# Fitting a nanobody to a helical patch on a response regulator

How does a protein grip a surface where carboxylates sit among hydrocarbon and aromatic side chains? Charged groups need water or polar partners, while their greasy neighbours favor being covered. This is the problem posed by a mostly helical site on our target, a response regulator from Comamonadaceae, whose sequence here may represent just one domain.

The target sequence: MHLQAYVIEDNPTIRENLVGTLEELTSVRVAGTSATEDEAIGWIEANPDGWDLVIVDLFLKQGSGIHLAERIARRRPSQKIVVFSNYINPSVRKRCAQIGVDAVFDKSTEIDALVDYCAHQCFRIAQAHREAA

The starting binder, a nanobody: QVQLQESGGGLVQAGGSLRLSCAASGSKESIRSAGWYRQAPGKQRELVAHSFITMGPAYADSVKGRFTISRDNAKNTVYLQMNSLKPEDTAVYYCNAVLMTGSSILKLYWGQGTQVTVSS

Structure prediction before any mutation:
Amino acid sequence: MHLQAYVIEDNPTIRENLVGTLEELTSVRVAGTSATEDEAIGWIEANPDGWDLVIVDLFLKQGSGIHLAERIARRRPSQKIVVFSNYINPSVRKRCAQIGVDAVFDKSTEIDALVDYCAHQCFRIAQAHREAA
Amino acid sequence: QVQLQESGGGLVQAGGSLRLSCAASGSKESIRSAGWYRQAPGKQRELVAHSFITMGPAYADSVKGRFTISRDNAKNTVYLQMNSLKPEDTAVYYCNAVLMTGSSILKLYWGQGTQVTVSS
């Protein structure tokens, strides 16, 4: 019973640490990662049912995380989009809410909240699977 | 070095109550999230209850309405109040908890377990 996550983050050290933290502290399985908007869109379009959670950095060297979130906003209700980024302010939070992002976490202060959110999503997915059987 | 220690297990008659405690030592940081799990002989370990940072707790269907998870951050302790106990609740109960250590690193810890035996 593993929540399938996809991570978009162009800093390889941050990306590796995030993946390790999620897989160590929760039952998340990271199905893939990308460093660019175009790579992320390519993977998501090829795997429309292959993910339960997408974690997006807004500030990418190649492409835009906010634009990525807009492009994938139409999804199944069980699929969640979360933002994990620096420079989160009220304007950014408002725009993410307008797009339909499910949660926003500041990299500098909210890693524990992100991990807790992911753990909660693992529980939700596990409960849904039991009920559907 | 963070350690979790469960206590409060024992033998109890069906219909009785027990309160389990899980105390964290070796850290000045509060428990971030925590859960109770149980494992009966020959069975897989299963989630019983989980306390989240910002969301209400979650419970296994088999214990809803009978068990309550709570915490006391001043004592860095998580509790499981178990009421209306049944023989099928017999298991070793384990707690786990996430704490911040050192340089803002999150780590998951497990306790050693406490036996709960419910006689009919």

Residues are numbered sequentially along each chain, not by an antibody scheme. All structures and binding outcomes here come from computation, not measurement. Each trial mutates the working design, the best-ranked binder up to that point, and is compared with it.

## The CDR2 loop

What happens if the binder's Met55, which packs against the target's Asp116 and His120, becomes Pro? The variant is predicted to bind far more weakly, and no reliable pose emerges. Proline offers less reach and restricts the backbone, either of which could upset this loop.

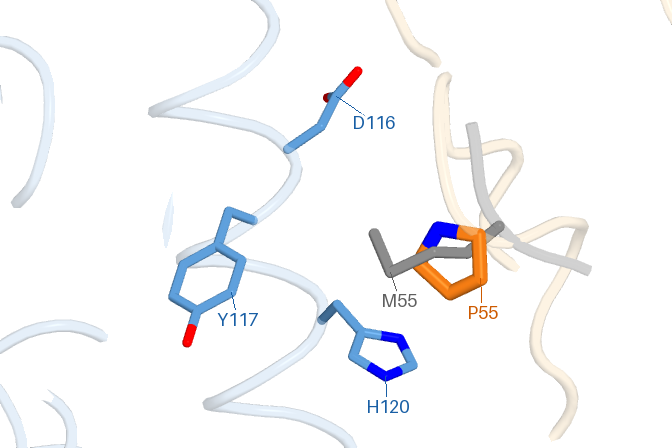
Met55 to Pro beside the target's Asp116, Tyr117 and His120, with the old side chain gray, the new one orange and target residues blue, as in all close-ups. These views use one predicted model apiece and draw its polar contacts as dashes; only those that persist from model to model count as bonds in the text.

Nearby, the binder's Phe52 lies against the target's Asp116, Ala119 and His120. How does Phe52 to Ile fare? It ranks far worse, and its placement on the target is uncertain. Isoleucine is hydrophobic too, but its branched shape probably cannot replace a flat ring against this helix.

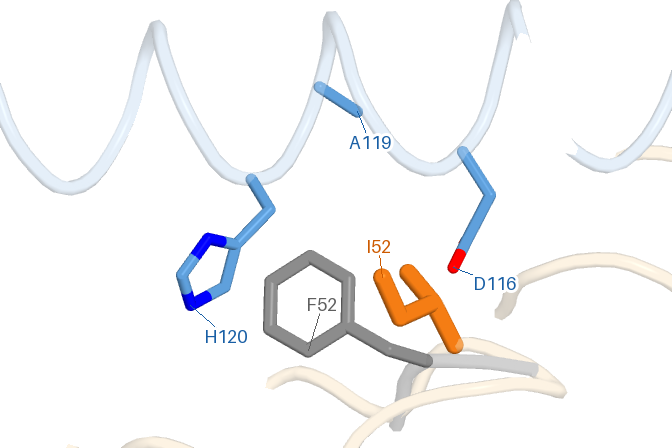
Phe52 to Ile, overlaid on the earlier pose, with the target's Asp116, Ala119 and His120.

The binder's Ile53 packs on the target's Asp112 and Asp116, and its backbone hydrogen-bonds to Asp116. What does Ile53 to Lys do between these acids? The result is a large predicted loss, with no dependable pose. Opposite charges alone are evidently insufficient; isoleucine's compact packing may help position that backbone bond.

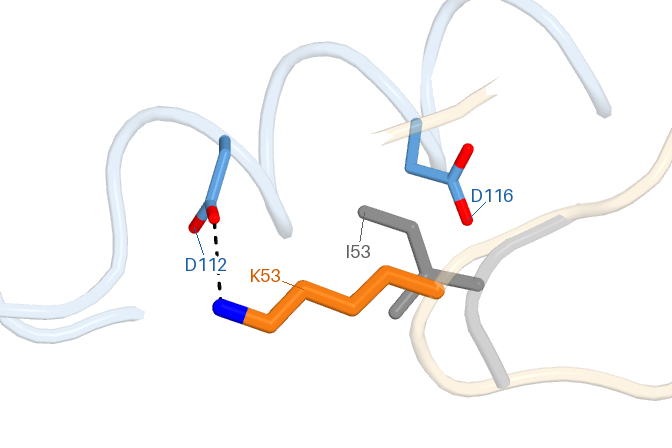
Ile53 to Lys near the target's Asp112 and Asp116.

And what of Phe52 to Lys, where the binder's ring meets the target's Asp116, Ala119 and His120? This ranks far worse, without a convincing arrangement of the two chains. A flexible, charged chain is probably a poor substitute for the ring's broad surface, even beside an aspartate.

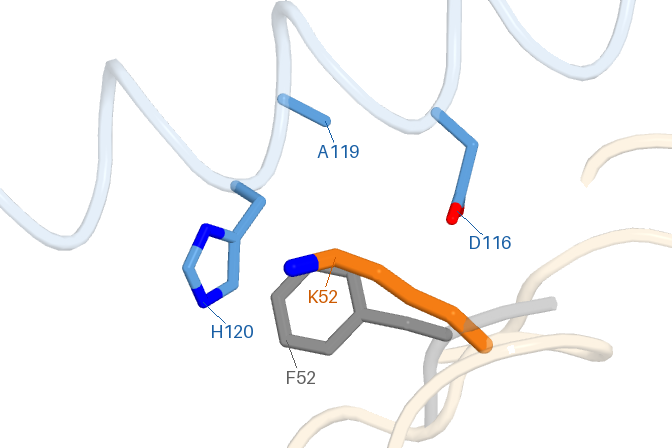
Phe52 to Lys, overlaid on the earlier pose, with the target's Asp116, Ala119 and His120.

## The flanks of CDR2 and the CDR3 loop

The binder's Tyr59 only grazes the target's Phe123. Does Tyr59 to Ile change anything? The ranking is essentially unchanged, so the starting sequence remains the working design. Isoleucine makes the same glancing contact, suggesting that this position contributes little.

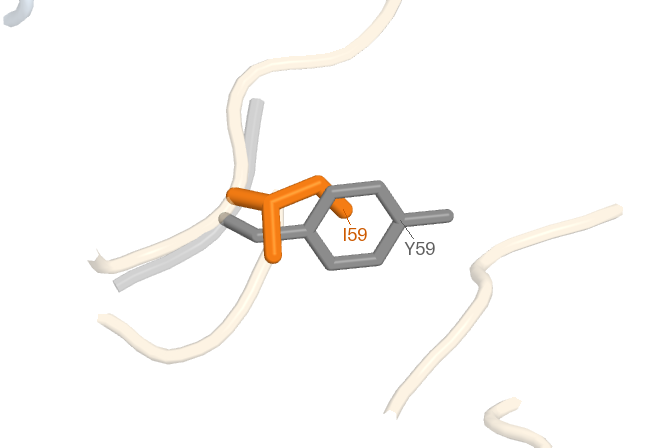
Tyr59 to Ile, with no target residue near enough to draw.

What follows from pairing Ile53 to Glu with Leu106 to Tyr? The binder's Ile53 rests on the target's Asp112 and Asp116, while its Leu106 nestles against the target's Leu25, Ile111, Asp112 and Val115. The pair is predicted to bind far more weakly and has no trustworthy pose. Glutamate could repel the aspartates and tyrosine could crowd the leucine's site, but their effects cannot be separated.

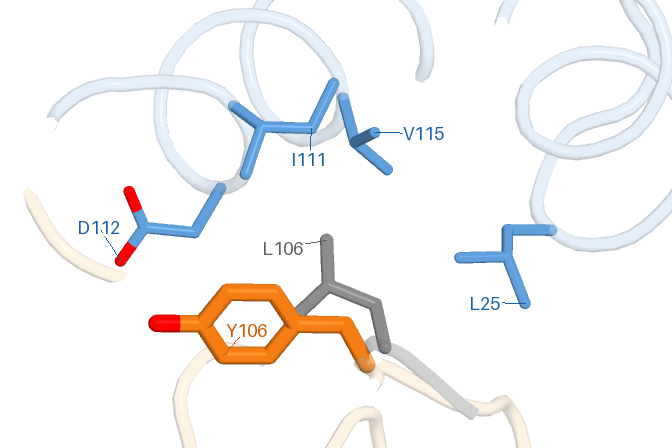
Leu106 to Tyr, overlaid on the earlier pose, with the target's Leu25, Ile111, Asp112 and Val115.

The binder's Ala58 touches the target's Phe123, and its Leu108 brushes the target's Glu24 and Leu25. How do Ala58 to Met and Leu108 to Lys fare together? They bring a predicted gain, and both enter the working design. Met58 reaches His120 as well as Phe123, and Lys108 packs on Leu25. Elsewhere, the binder's Ser33 gains a hydrogen bond to the target's Asp116, and its Met100 settles against the target's Asp112. Longer side chains plausibly cover more surface, though neither mutation can be credited alone.

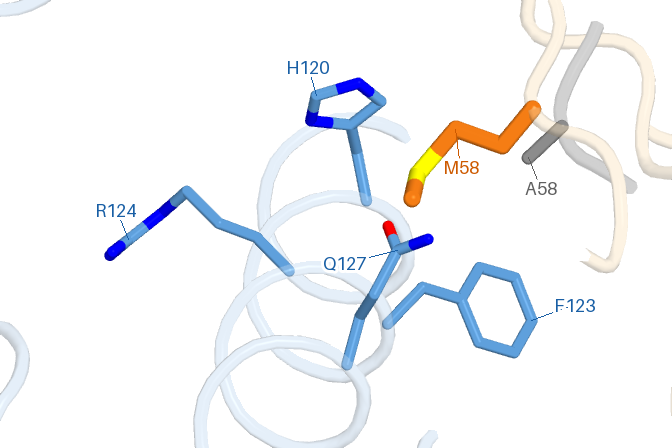
Ala58 to Met with the target's His120, Phe123, Arg124 and Gln127.

## Around the target's aspartates and Leu25

The binder's Phe52 now touches the target's Phe123 along with Asp116, Ala119 and His120. What is the effect of Phe52 to Tyr, which adds just a hydroxyl? The variant ranks far worse and cannot be placed with confidence. The ring may sit too snugly to accommodate an extra polar group.

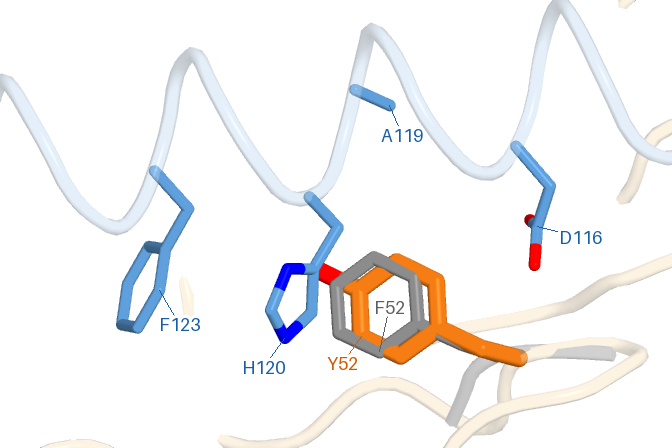
Phe52 to Tyr with the target's Asp116, Ala119, His120 and Phe123.

What about Ser33 to Ile, at the binder serine that hydrogen-bonds to the target's Asp116? Predicted binding is weaker. Ile33 packs on the target's Val115 and Asp116 but cannot supply the side-chain hydrogen bond, and the binder's Met100 loses touch with Asp112. Covering a carboxylate without offering a polar partner is the likely cost.

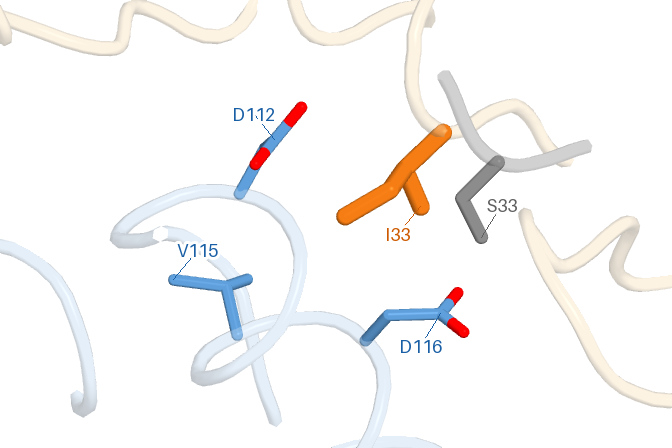
Ser33 to Ile with the target's Asp112, Val115 and Asp116.

In CDR3, the binder's Met100 leans on the target's Asp112, while its Ile105 has no lasting target contact. What comes of Met100 to Arg with Ile105 to Pro? The combination ranks worse. Arg100 forms a salt bridge with Asp112 and Pro105 stays out of contact, but the binder's Leu106 no longer packs on the target's Val115. Either mutation might shift the loop, so a new salt bridge is no guarantee of a better design.

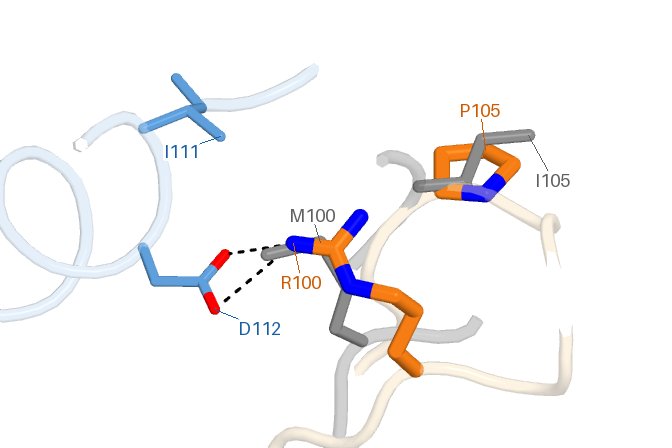
Met100 to Arg and Ile105 to Pro, with the target's Ile111 and Asp112.

The binder's Lys108 lies along the target's Leu25. How does reversing its charge, Lys108 to Glu, turn out? It gives a predicted loss. Glu108 leaves Leu25 and only skims the target's Glu24, which may repel it. Farther away, the binder's Thr54 gains contacts with the target's Ala113 and Asp116, while its Ser33 bond and Ile53 packing to Asp116 disappear, as does its Met100 contact with Asp112.

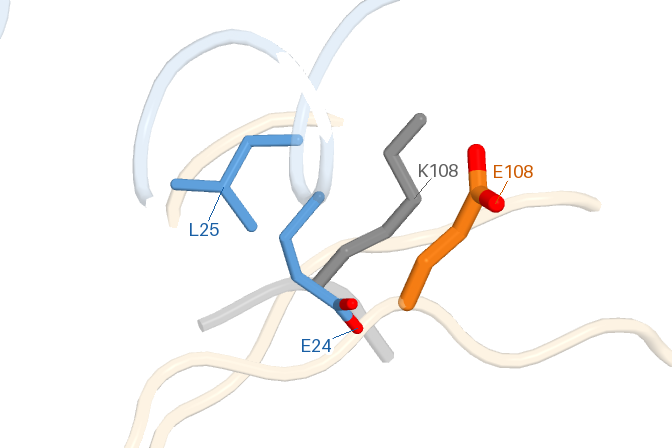
Lys108 to Glu with the target's Glu24 and Leu25.

What if Phe52 to Val accompanies Leu106 to Glu? The binder's Phe52 spans the target's Asp116, Ala119, His120 and Phe123, and its Leu106 contacts the target's Leu25, Asp112 and Val115. The pair ranks far worse, with no credible pose. Valine removes the ring, and glutamate puts charge into a largely greasy site beside an acid; either could be responsible.

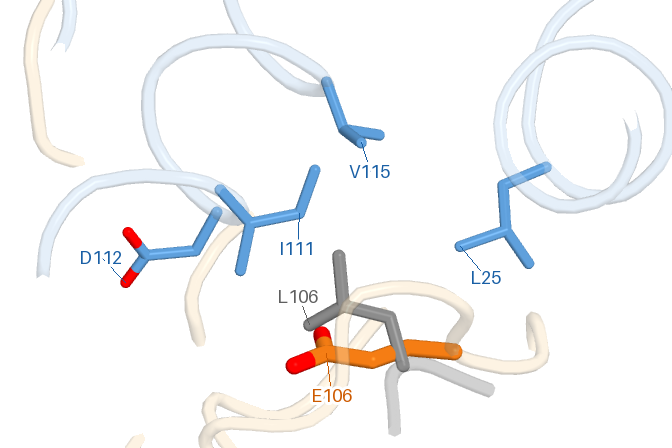
Leu106 to Glu, overlaid on the earlier pose, with the target's Leu25, Ile111, Asp112 and Val115.

## The helix face from Val115 to Phe123 on the target

In the working design, the binder's Met55 touches the target's Tyr117 and His120. What does Met55 to Tyr do here? The variant is predicted to bind more tightly and becomes the working design. Tyr55 packs on Asp116 as well as Tyr117 and His120, and the backbone of the binder's Thr54 gains a hydrogen bond to Asp116. The binder's Ser33 bond to Asp116 and its Met58 contact with His120 lapse, but a broad ring against two aromatic neighbours probably more than compensates.

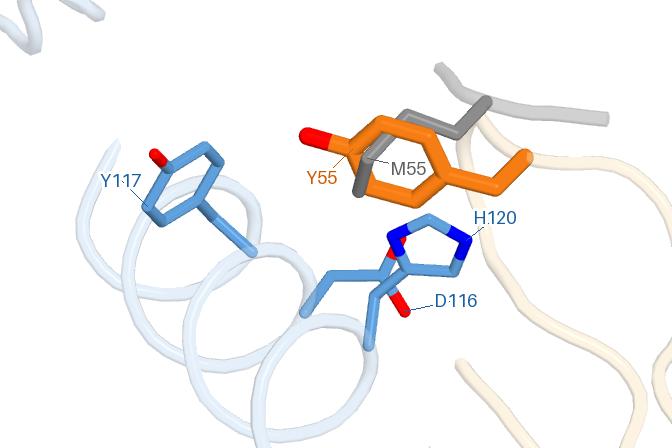
Met55 to Tyr with the target's Asp116, Tyr117 and His120.

With the binder's Ser33 now scarcely reaching the target's Asp116, what does Ser33 to Asn offer? It ranks about the same, so serine stays. Asn33 packs on Asp116 and hydrogen-bonds to it, and the binder's Thr54 adds another bond to that aspartate. These bonds may simply replace ones to water, leaving little net benefit.

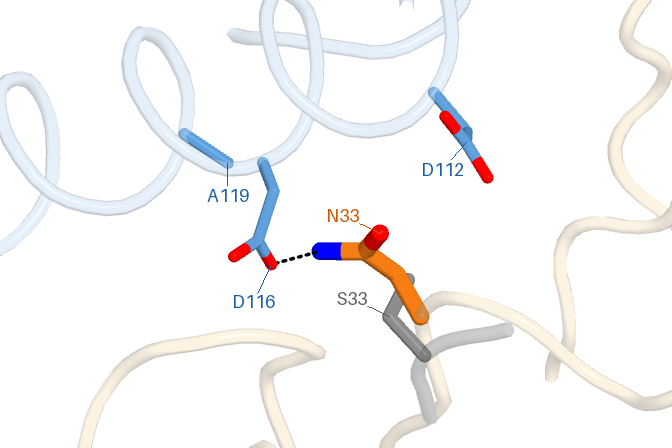
Ser33 to Asn with the target's Asp112, Asp116 and Ala119.

How does Phe52 to Tyr behave with Tyr55 in place, the binder's Phe52 still covering the target's Asp116, Ala119, His120 and Phe123? Again there is a large predicted loss. This time a pose is available: Tyr52 keeps its other partners but loses Phe123, as does the binder's His50. That fits the idea that the hydroxyl disturbs a close fit.

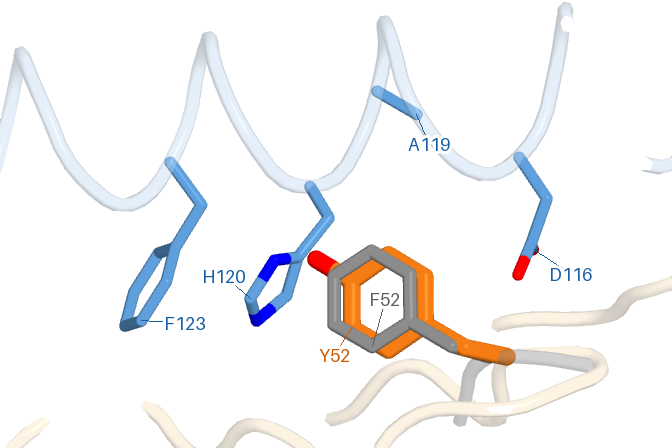
Phe52 to Tyr in the Tyr55 design, with the target's Asp116, Ala119, His120 and Phe123.

The binder's Tyr55 covers the target's Asp116, Tyr117 and His120. What is the effect of Tyr55 to Leu? It ranks far worse. Leu55 retains only His120, and the binder's Thr54 loses its backbone bond to Asp116, although its Met58 regains His120. Taken with proline, methionine and tyrosine, this suggests that the position rewards reach and breadth over greasiness alone.

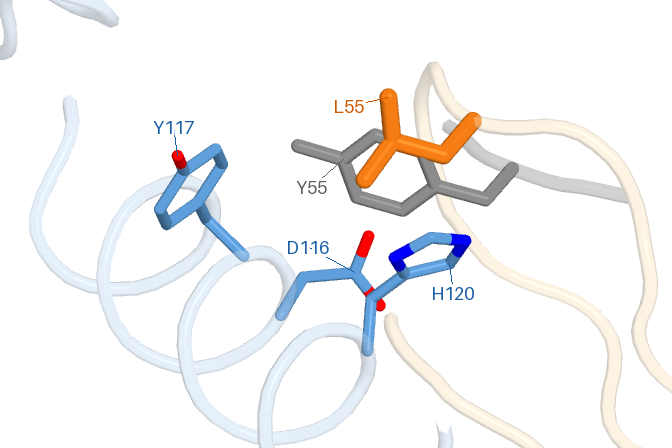
Tyr55 to Leu with the target's Asp116, Tyr117 and His120.

The binder's Val98 makes only faint contact with the target's Leu25. What does one more carbon, Val98 to Ile, change? The design ranks better, and the mutation is kept. Ile98 lightly touches the target's Val115 as well as Leu25. It may fill a little empty space, but such marginal contacts do not really explain the gain.

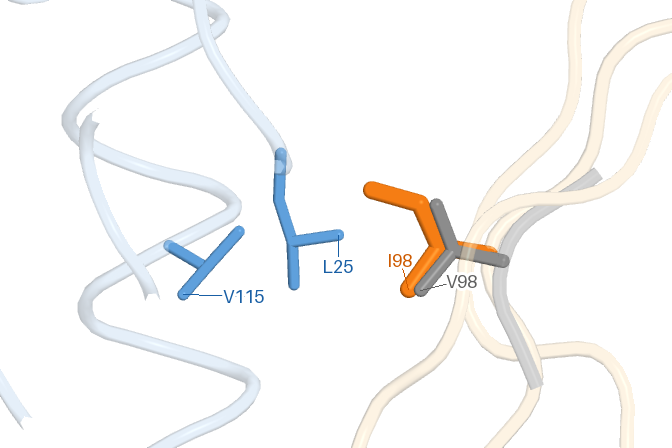
Val98 to Ile with the target's Leu25 and Val115.

## The whole interface

The best design overall carries Met55 to Tyr, Ala58 to Met, Val98 to Ile and Leu108 to Lys. It ranks far better than the start, and its interface is modelled with confidence.

Its sequence: QVQLQESGGGLVQAGGSLRLSCAASGSKESIRSAGWYRQAPGKQRELVAHSFITYGPMYADSVKGRFTISRDNAKNTVYLQMNSLKPEDTAVYYCNAILMTGSSILKKYWGQGTQVTVSS

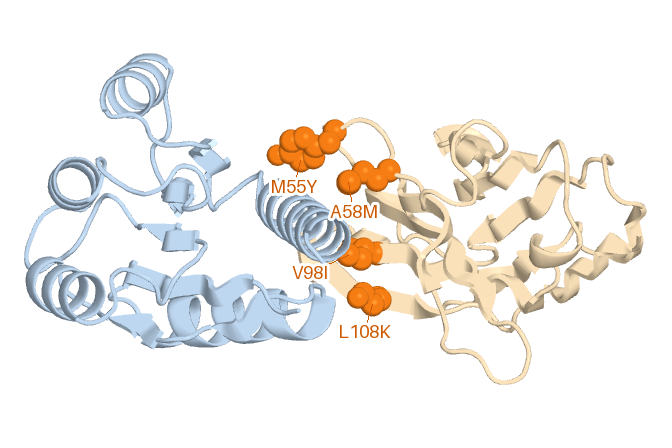
The final complex, with the target pale blue, the binder pale orange and side chains that differ from the start as orange spheres.

So what does this target want? The predictions favor close packing along its helix from Asp112 to Phe123, carried mainly by CDR2. The binder's position 52 needs phenylalanine, as every replacement tried ranks far worse. Position 55 does best with tyrosine, spanning the target's Asp116, Tyr117 and His120. The binder's Leu47, His50 and Met58 gather around the target's Phe123.

For the acids, the favored design offers well-placed partners: backbone hydrogen bonds from the binder's Ile53 and Thr54 to the target's Asp116, and a salt bridge from its Arg32 to the target's Asp112, with Ile53 and Met100 packed alongside. The binder's position 33 suits a small polar residue.

At the patch around the target's Leu25, Ile111 and Val115, the predictions favor keeping the binder's Leu106, though it is only tested in paired mutations, with isoleucine at 98 and lysine at 108. In the final model, that lysine packs on Leu25 and hydrogen-bonds to its backbone.

The predictions argue against proline or leucine at the binder's position 55, isoleucine at 33, glutamate at 108, and giving up the packing at 52 or 53 for a positive charge merely because an aspartate is near.